The binder covers a largely hydrophobic face of the bacterial fluoride channel FluC, formed mostly by helices rich in phenylalanine, leucine and methionine, with a few polar side chains among them. It is a 67-residue minibinder that lays two helices against this surface.

Target sequence: MDKWRNLAIGGLMGVAARYLFAGWVYKATGTDFPYGTMAVNLSGCLLVGFFNSLAEVKFLLSPNDRILLMTGFCGAYTTFSTLMLETSNLINDGEMLRAAANFFGSGLLGFLLFRLGACLGTAI

Starting binder: QHHRENKKYAAVFLELALALADIYEDAIEEAESSPDPEANEFLIEFLSVMKGESETFAGMLREVIAQ

All structures and effects on binding here are a model's predictions, not measurements. Every mutation is in the binder, and each variant is compared with the parent sequence, the best design up to that point.

## Variant 1: F13D

F13, on the binder's first helix, rests against target M96, L97, A100 and F104. Which way does an aspartate here move predicted binding?

Result: Sharply downward, and the model cannot place the binder with confidence. A short, charged side chain probably cannot replace a ring on this oily patch.

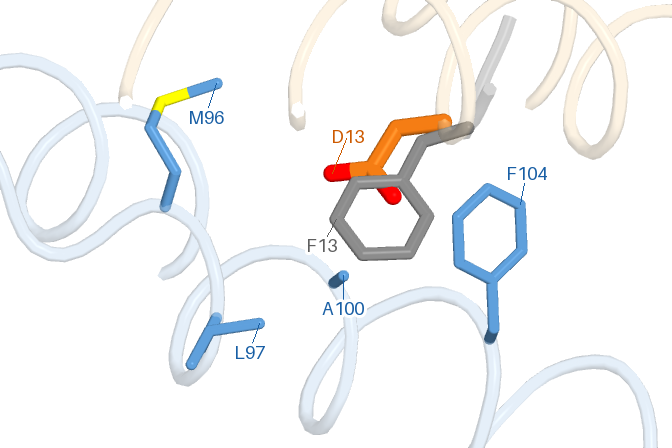
F13D beside target M96, L97, A100 and F104, with the old side chain gray, the new one orange and target residues blue. Only one of the repeated predictions is pictured each time, with dashes for its possible hydrogen bonds; the text follows the consensus of the predictions, so the two can differ.

## Variant 2: A17L + S34A

A17, on the first helix, touches target F104, while S34, in the binder's loop, hydrogen-bonds to target E56. Does predicted binding go down when both change?

Result: Yes, steeply, and no reliable pose emerges. Leucine may crowd the interface and alanine lacks the hydroxyl, but their effects cannot be separated.

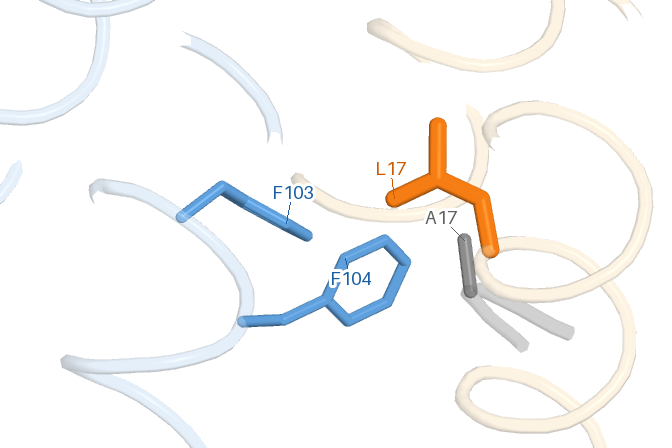
A17L with target F103 and F104.

## Variant 3: A39I

A39, on the second helix, meets target A55 and E56. How does isoleucine alter modelled recognition of the target?

Result: Recognition improves, and this variant becomes the parent sequence. I39 keeps both partners and also reaches target R66, so it probably fills space that alanine leaves empty.

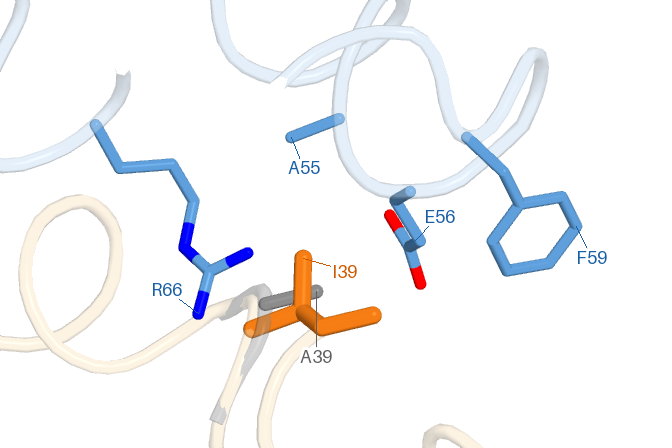
A39I with target A55, E56, F59 and R66.

## Variant 4: F46M + V64N

On the second helix, F46 lies against target C45, V48, T78 and F80, and V64 against target M96. Does this variant gain or lose predicted affinity?

Result: It loses a great deal. M46 finds no lasting partner, while N64 touches target I91 and M96. Losing the ring is a plausible cause, though the asparagine may contribute.

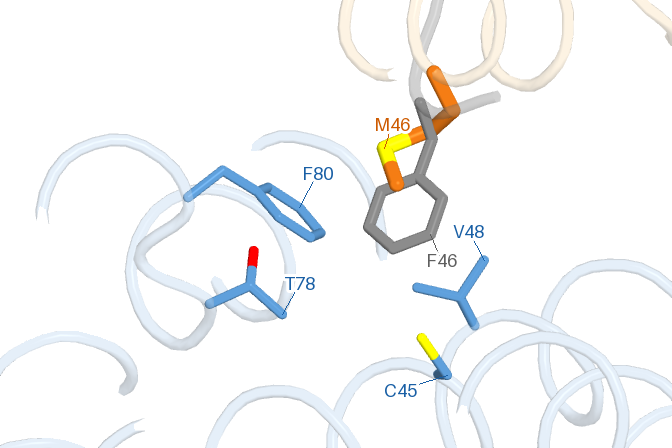
F46M with target C45, V48, T78 and F80.

## Variant 5: F13L + L20A + E53K

F13 covers the target patch from M96 to F104, L20 meets target F103, F104, G107 and L108, and E53 touches target M84. In which direction does predicted binding shift?

Result: Far downward, with no dependable placement. Shrinking two hydrophobic side chains may weaken the first helix's hold, but the charge reversal could also matter.

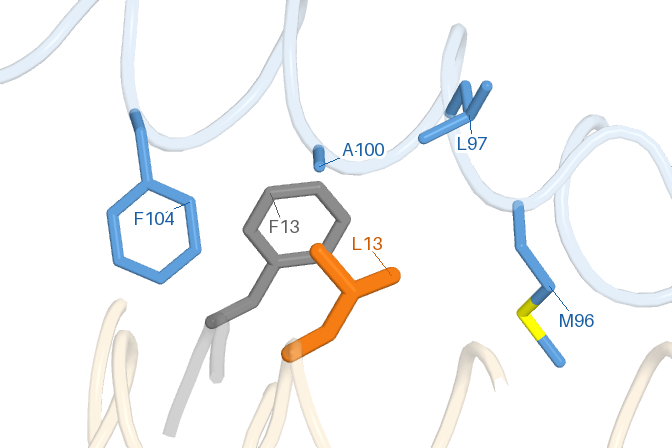
F13L with target M96, L97, A100 and F104.

## Variant 6: L43A + E53S + S54A

Along the second helix, L43 touches target N52 and F114, E53 target M84, and S54 target F103. Is predicted binding going down here?

Result: No, it goes up, and all three mutations join the parent sequence. A43 keeps only target N52, while S53 and A54 retain their partners. Binder N40 now leans on target E56, and binder M50 on target C45. Smaller side chains may let the helix settle closer, though no single mutation can be credited.

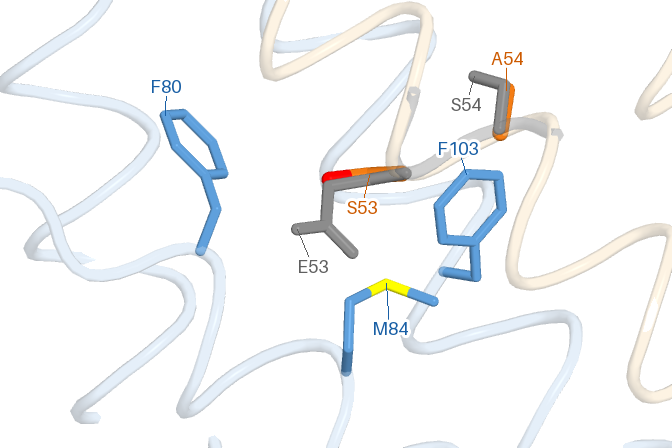
E53S and S54A with target F80, M84 and F103.

## Variant 7: F13M + F42W + F46L

F13 sits by target M96 and F104, F42 among target V48, M70, T71, C74 and G75, and F46 by target C45, V48, T78 and F80. What happens to modelled recognition?

Result: It worsens greatly. M13 keeps the old contacts, but W42 holds only target M70 and T71, and L46 trades target T78 for F114. The second helix may sit less snugly.

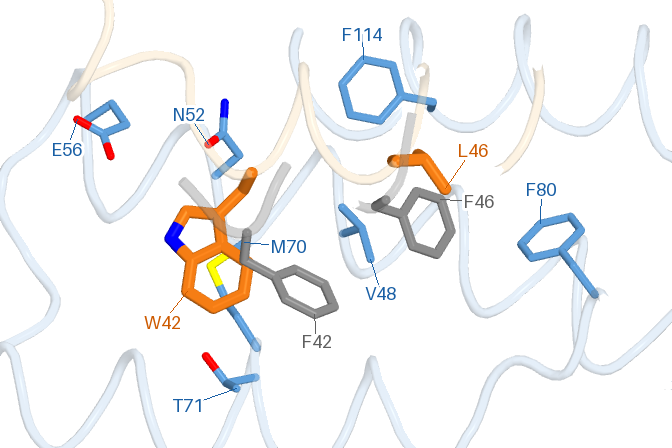
F42W and F46L with target V48, N52, E56, M70, T71, F80 and F114.

## Variant 8: Y24M

Y24, on the first helix, rests on target F111 and hydrogen-bonds to the backbone of target G107. Does methionine gain or lose predicted affinity?

Result: Neither; it is about the same, so the parent sequence keeps Y24. M24 still meets target F111, suggesting that hydrophobic contact matters more here than the hydrogen bond.

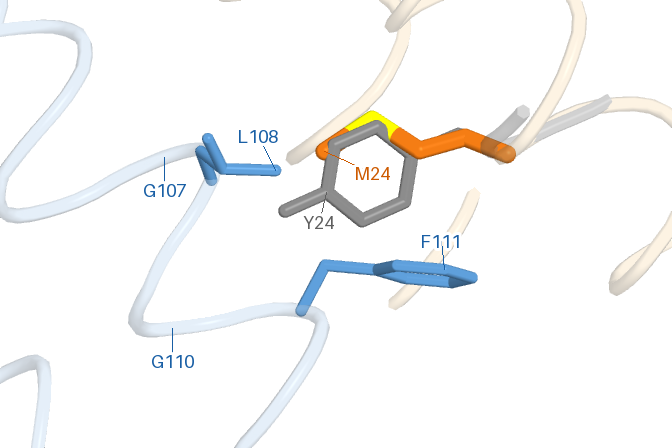
Y24M with target G107, L108, G110 and F111.

## Variant 9: L16A + E30R + L61P

L16 touches target F104, E30 forms a salt bridge with target R115, and L61 touches target M96. Where does predicted binding go?

Result: Steeply downward, leaving the pose uncertain. Arginine could repel target R115, proline could disrupt the second helix, and alanine offers less surface; any of these may contribute.

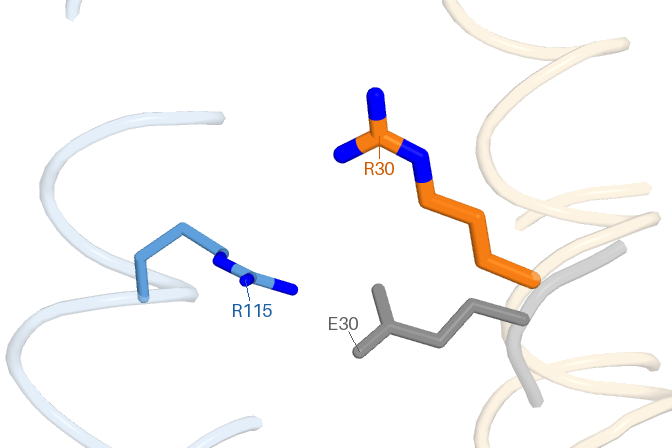
E30R near target R115, with the variant laid onto the earlier design's pose.

## Variant 10: I39F

I39 now lies against target A55, E56 and F59. Does predicted binding drop with phenylalanine there?

Result: Yes, by a wide margin. F39 makes no consistent contact with the target. A site that favors isoleucine over alanine may still lack room for a rigid ring.

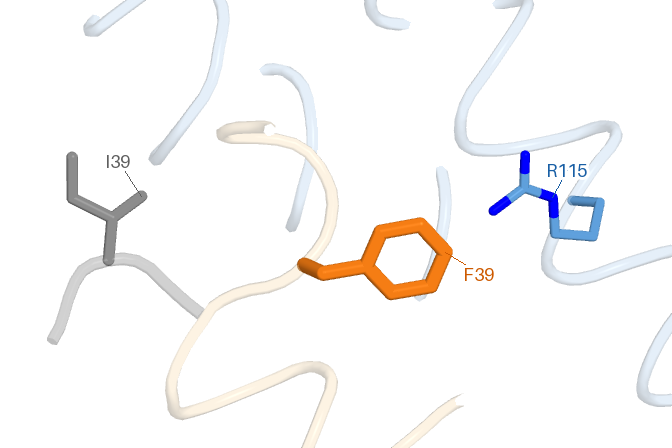
I39F and target R115, with the old binder laid onto the new pose.

## Variant 11: F42W

F42 nestles among target V48, M70, T71, C74 and G75. How does tryptophan by itself alter modelled recognition?

Result: Recognition becomes much worse. W42 loses target V48, C74 and G75, and binder F46 loses target T78. The larger ring probably cannot enter the same hollow, which could also account for the loss in variant 7.

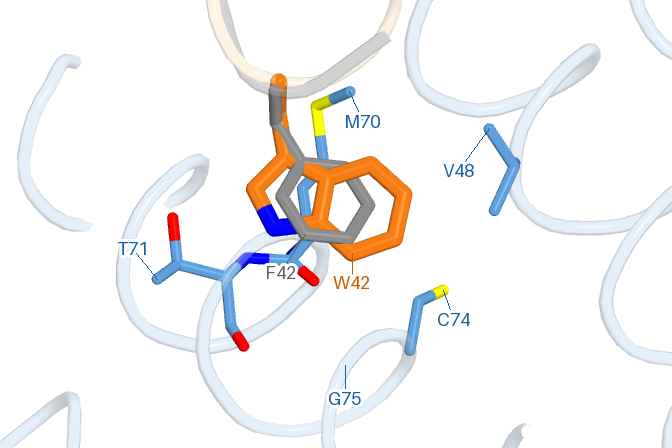
F42W with target V48, M70, T71, C74 and G75.

## Variant 12: A27I

A27, on the first helix, touches target F111. Is predicted affinity gained or lost with isoleucine?

Result: Much is lost. I27 has no stable partner, and binder A17 and L20 also give up contacts. The branched side chain likely pushes the helix away from a close fit.

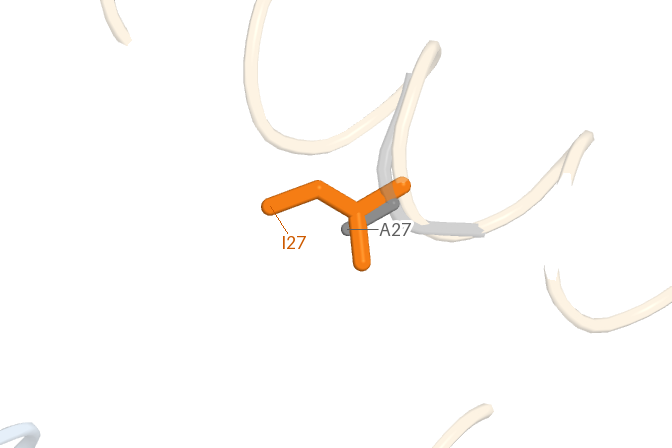
A27I, with the old binder laid onto the new pose and no target residue near enough to draw.

## Variant 13: L20A + I39V + F42W

L20 spans target F103, F104, G107 and L108, I39 meets target A55, E56 and F59, and F42 sits by target M70 and C74. Which way does predicted binding move?

Result: Strongly downward. A20 loses its hold, V39 only grazes target N52 and E56, and W42 again keeps just target M70 and T71. Since F42W alone causes a large loss, the cost of the other two is unclear.

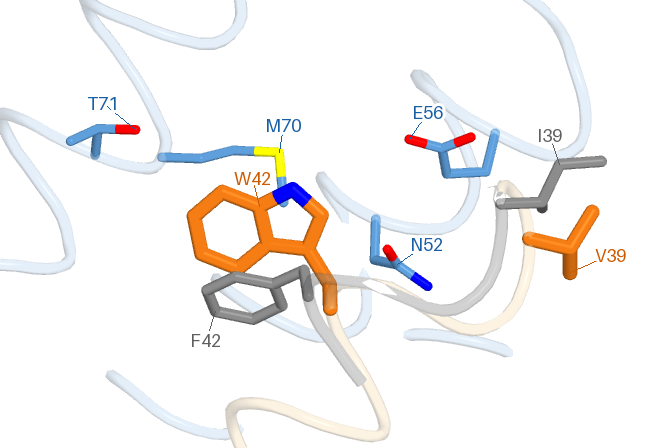
F42W and I39V with target N52, E56, M70 and T71, the old binder laid onto the new pose.

## Variant 14: F13W + Y24F + F42V

F13 covers its patch around target A100, Y24 contacts target G107 and F111, and F42 occupies the site by target M70. Does predicted binding decline?

Result: Yes, greatly. W13 keeps its partners, F24 retains target F111 without the hydrogen bond, and V42 reaches only target M70. Variant 8 tolerates losing that bond, so an underfilled site at binder position 42 is a likelier, though unproven, cause.

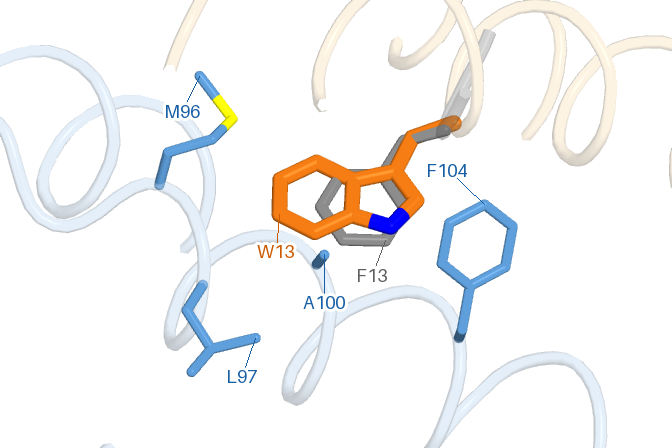
F13W with target M96, L97, A100 and F104.

## Variant 15: L16D + L47R + M50N

L16 touches target F104, L47 target F114, and M50 target C45 and F80. How does modelled recognition respond?

Result: It deteriorates severely, and the model settles on no trustworthy pose. Burying charged or polar groups against these nonpolar residues is probably costly, though the blame cannot be divided.

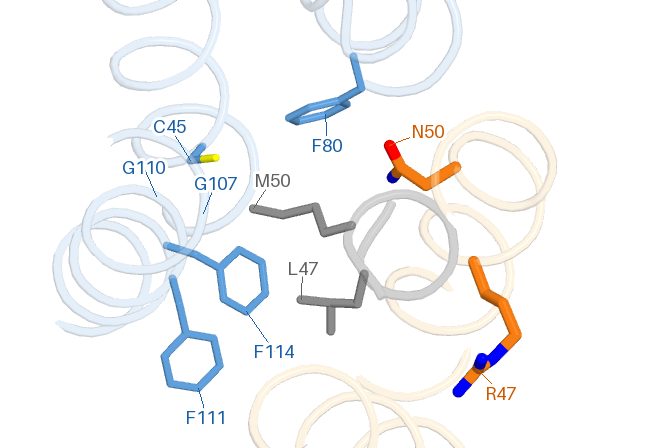
M50N and L47R with target C45, F80, G107, G110, F111 and F114, the variant laid onto the earlier design's pose.

## Variant 16: I39A + M50K

I39 contacts target A55, E56 and F59, and M50 lies on target C45 and F80. Does the pair gain or lose predicted affinity?

Result: It loses affinity. A39 keeps only target E56, while K50 retains both partners. Undoing the gain of variant 3 may be explanation enough, leaving the lysine's effect uncertain.

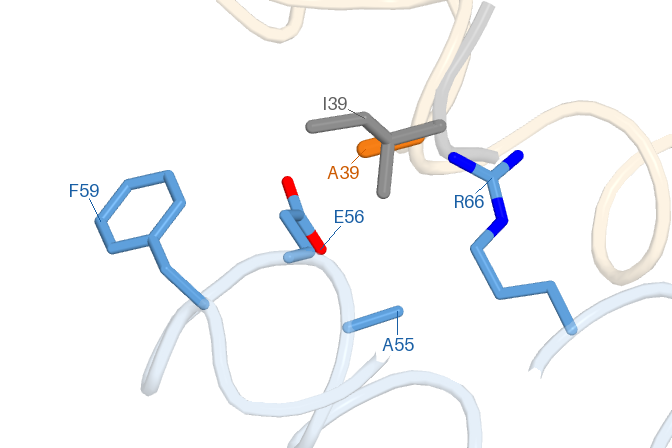
I39A with target A55, E56, F59 and R66.

## Variant 17: L16K + T56E

Binder L16 touches target F104, and binder T56 touches target M84. In which direction does predicted binding change?

Result: Upward, and both mutations are kept. Each new residue retains its partner, and binder L20 loses target L108, so the contacts do not explain the gain. These long side chains may lay their carbon stems on the target while their charges stay exposed.

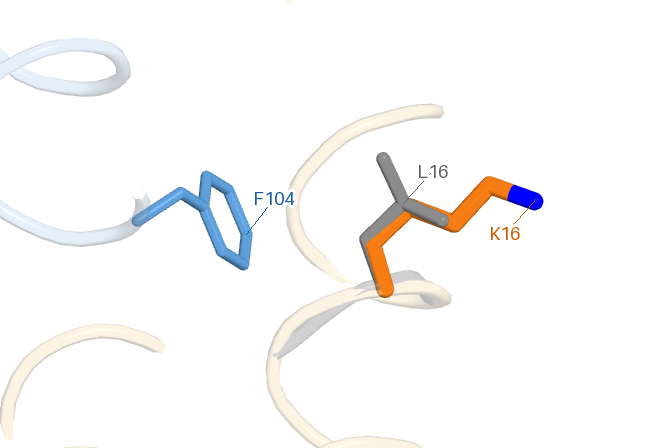
L16K with target F104.

## What the predictions favor

The best design is variant 17, carrying L16K + A39I + L43A + E53S + S54A + T56E. It is predicted to bind far better than the starting binder, with a confidently modelled interface.

Final binder: QHHRENKKYAAVFLEKALALADIYEDAIEEAESSPDPEINEFAIEFLSVMKGSAEEFAGMLREVIAQ

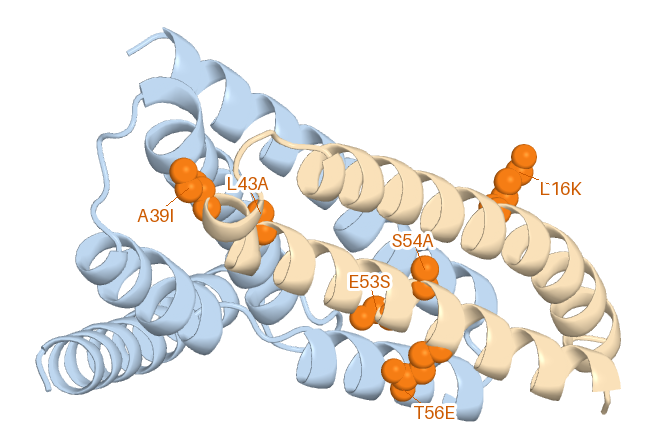
The final complex, with the target pale blue, the binder pale orange and side chains that differ from the start as orange spheres.

The predictions favor hydrophobic side chains of well-matched size. On the binder's first helix, F13 and L20 cover the target surface around F104, while target F111 suits a small residue at binder position 27 and either tyrosine or methionine at 24. On the second helix, they favor isoleucine at 39 and phenylalanine at 42, with F46 and M50 lying against target C45 and F80. Binder F57 and M60, never varied, cover target I91 and its neighbors.

Small residues at binder positions 43, 53 and 54 are favored as a set, as is the pair K16 and E56. The final model also keeps polar links from binder S34 and N40 to target E56, and from binder E30 to target R115.

The clearest things to avoid are aspartate at binder position 13 and extra bulk beyond A27, I39 or F42. Proline within a helix and polar replacements for L47 and M50 also look unfavorable, though those appear only alongside other mutations.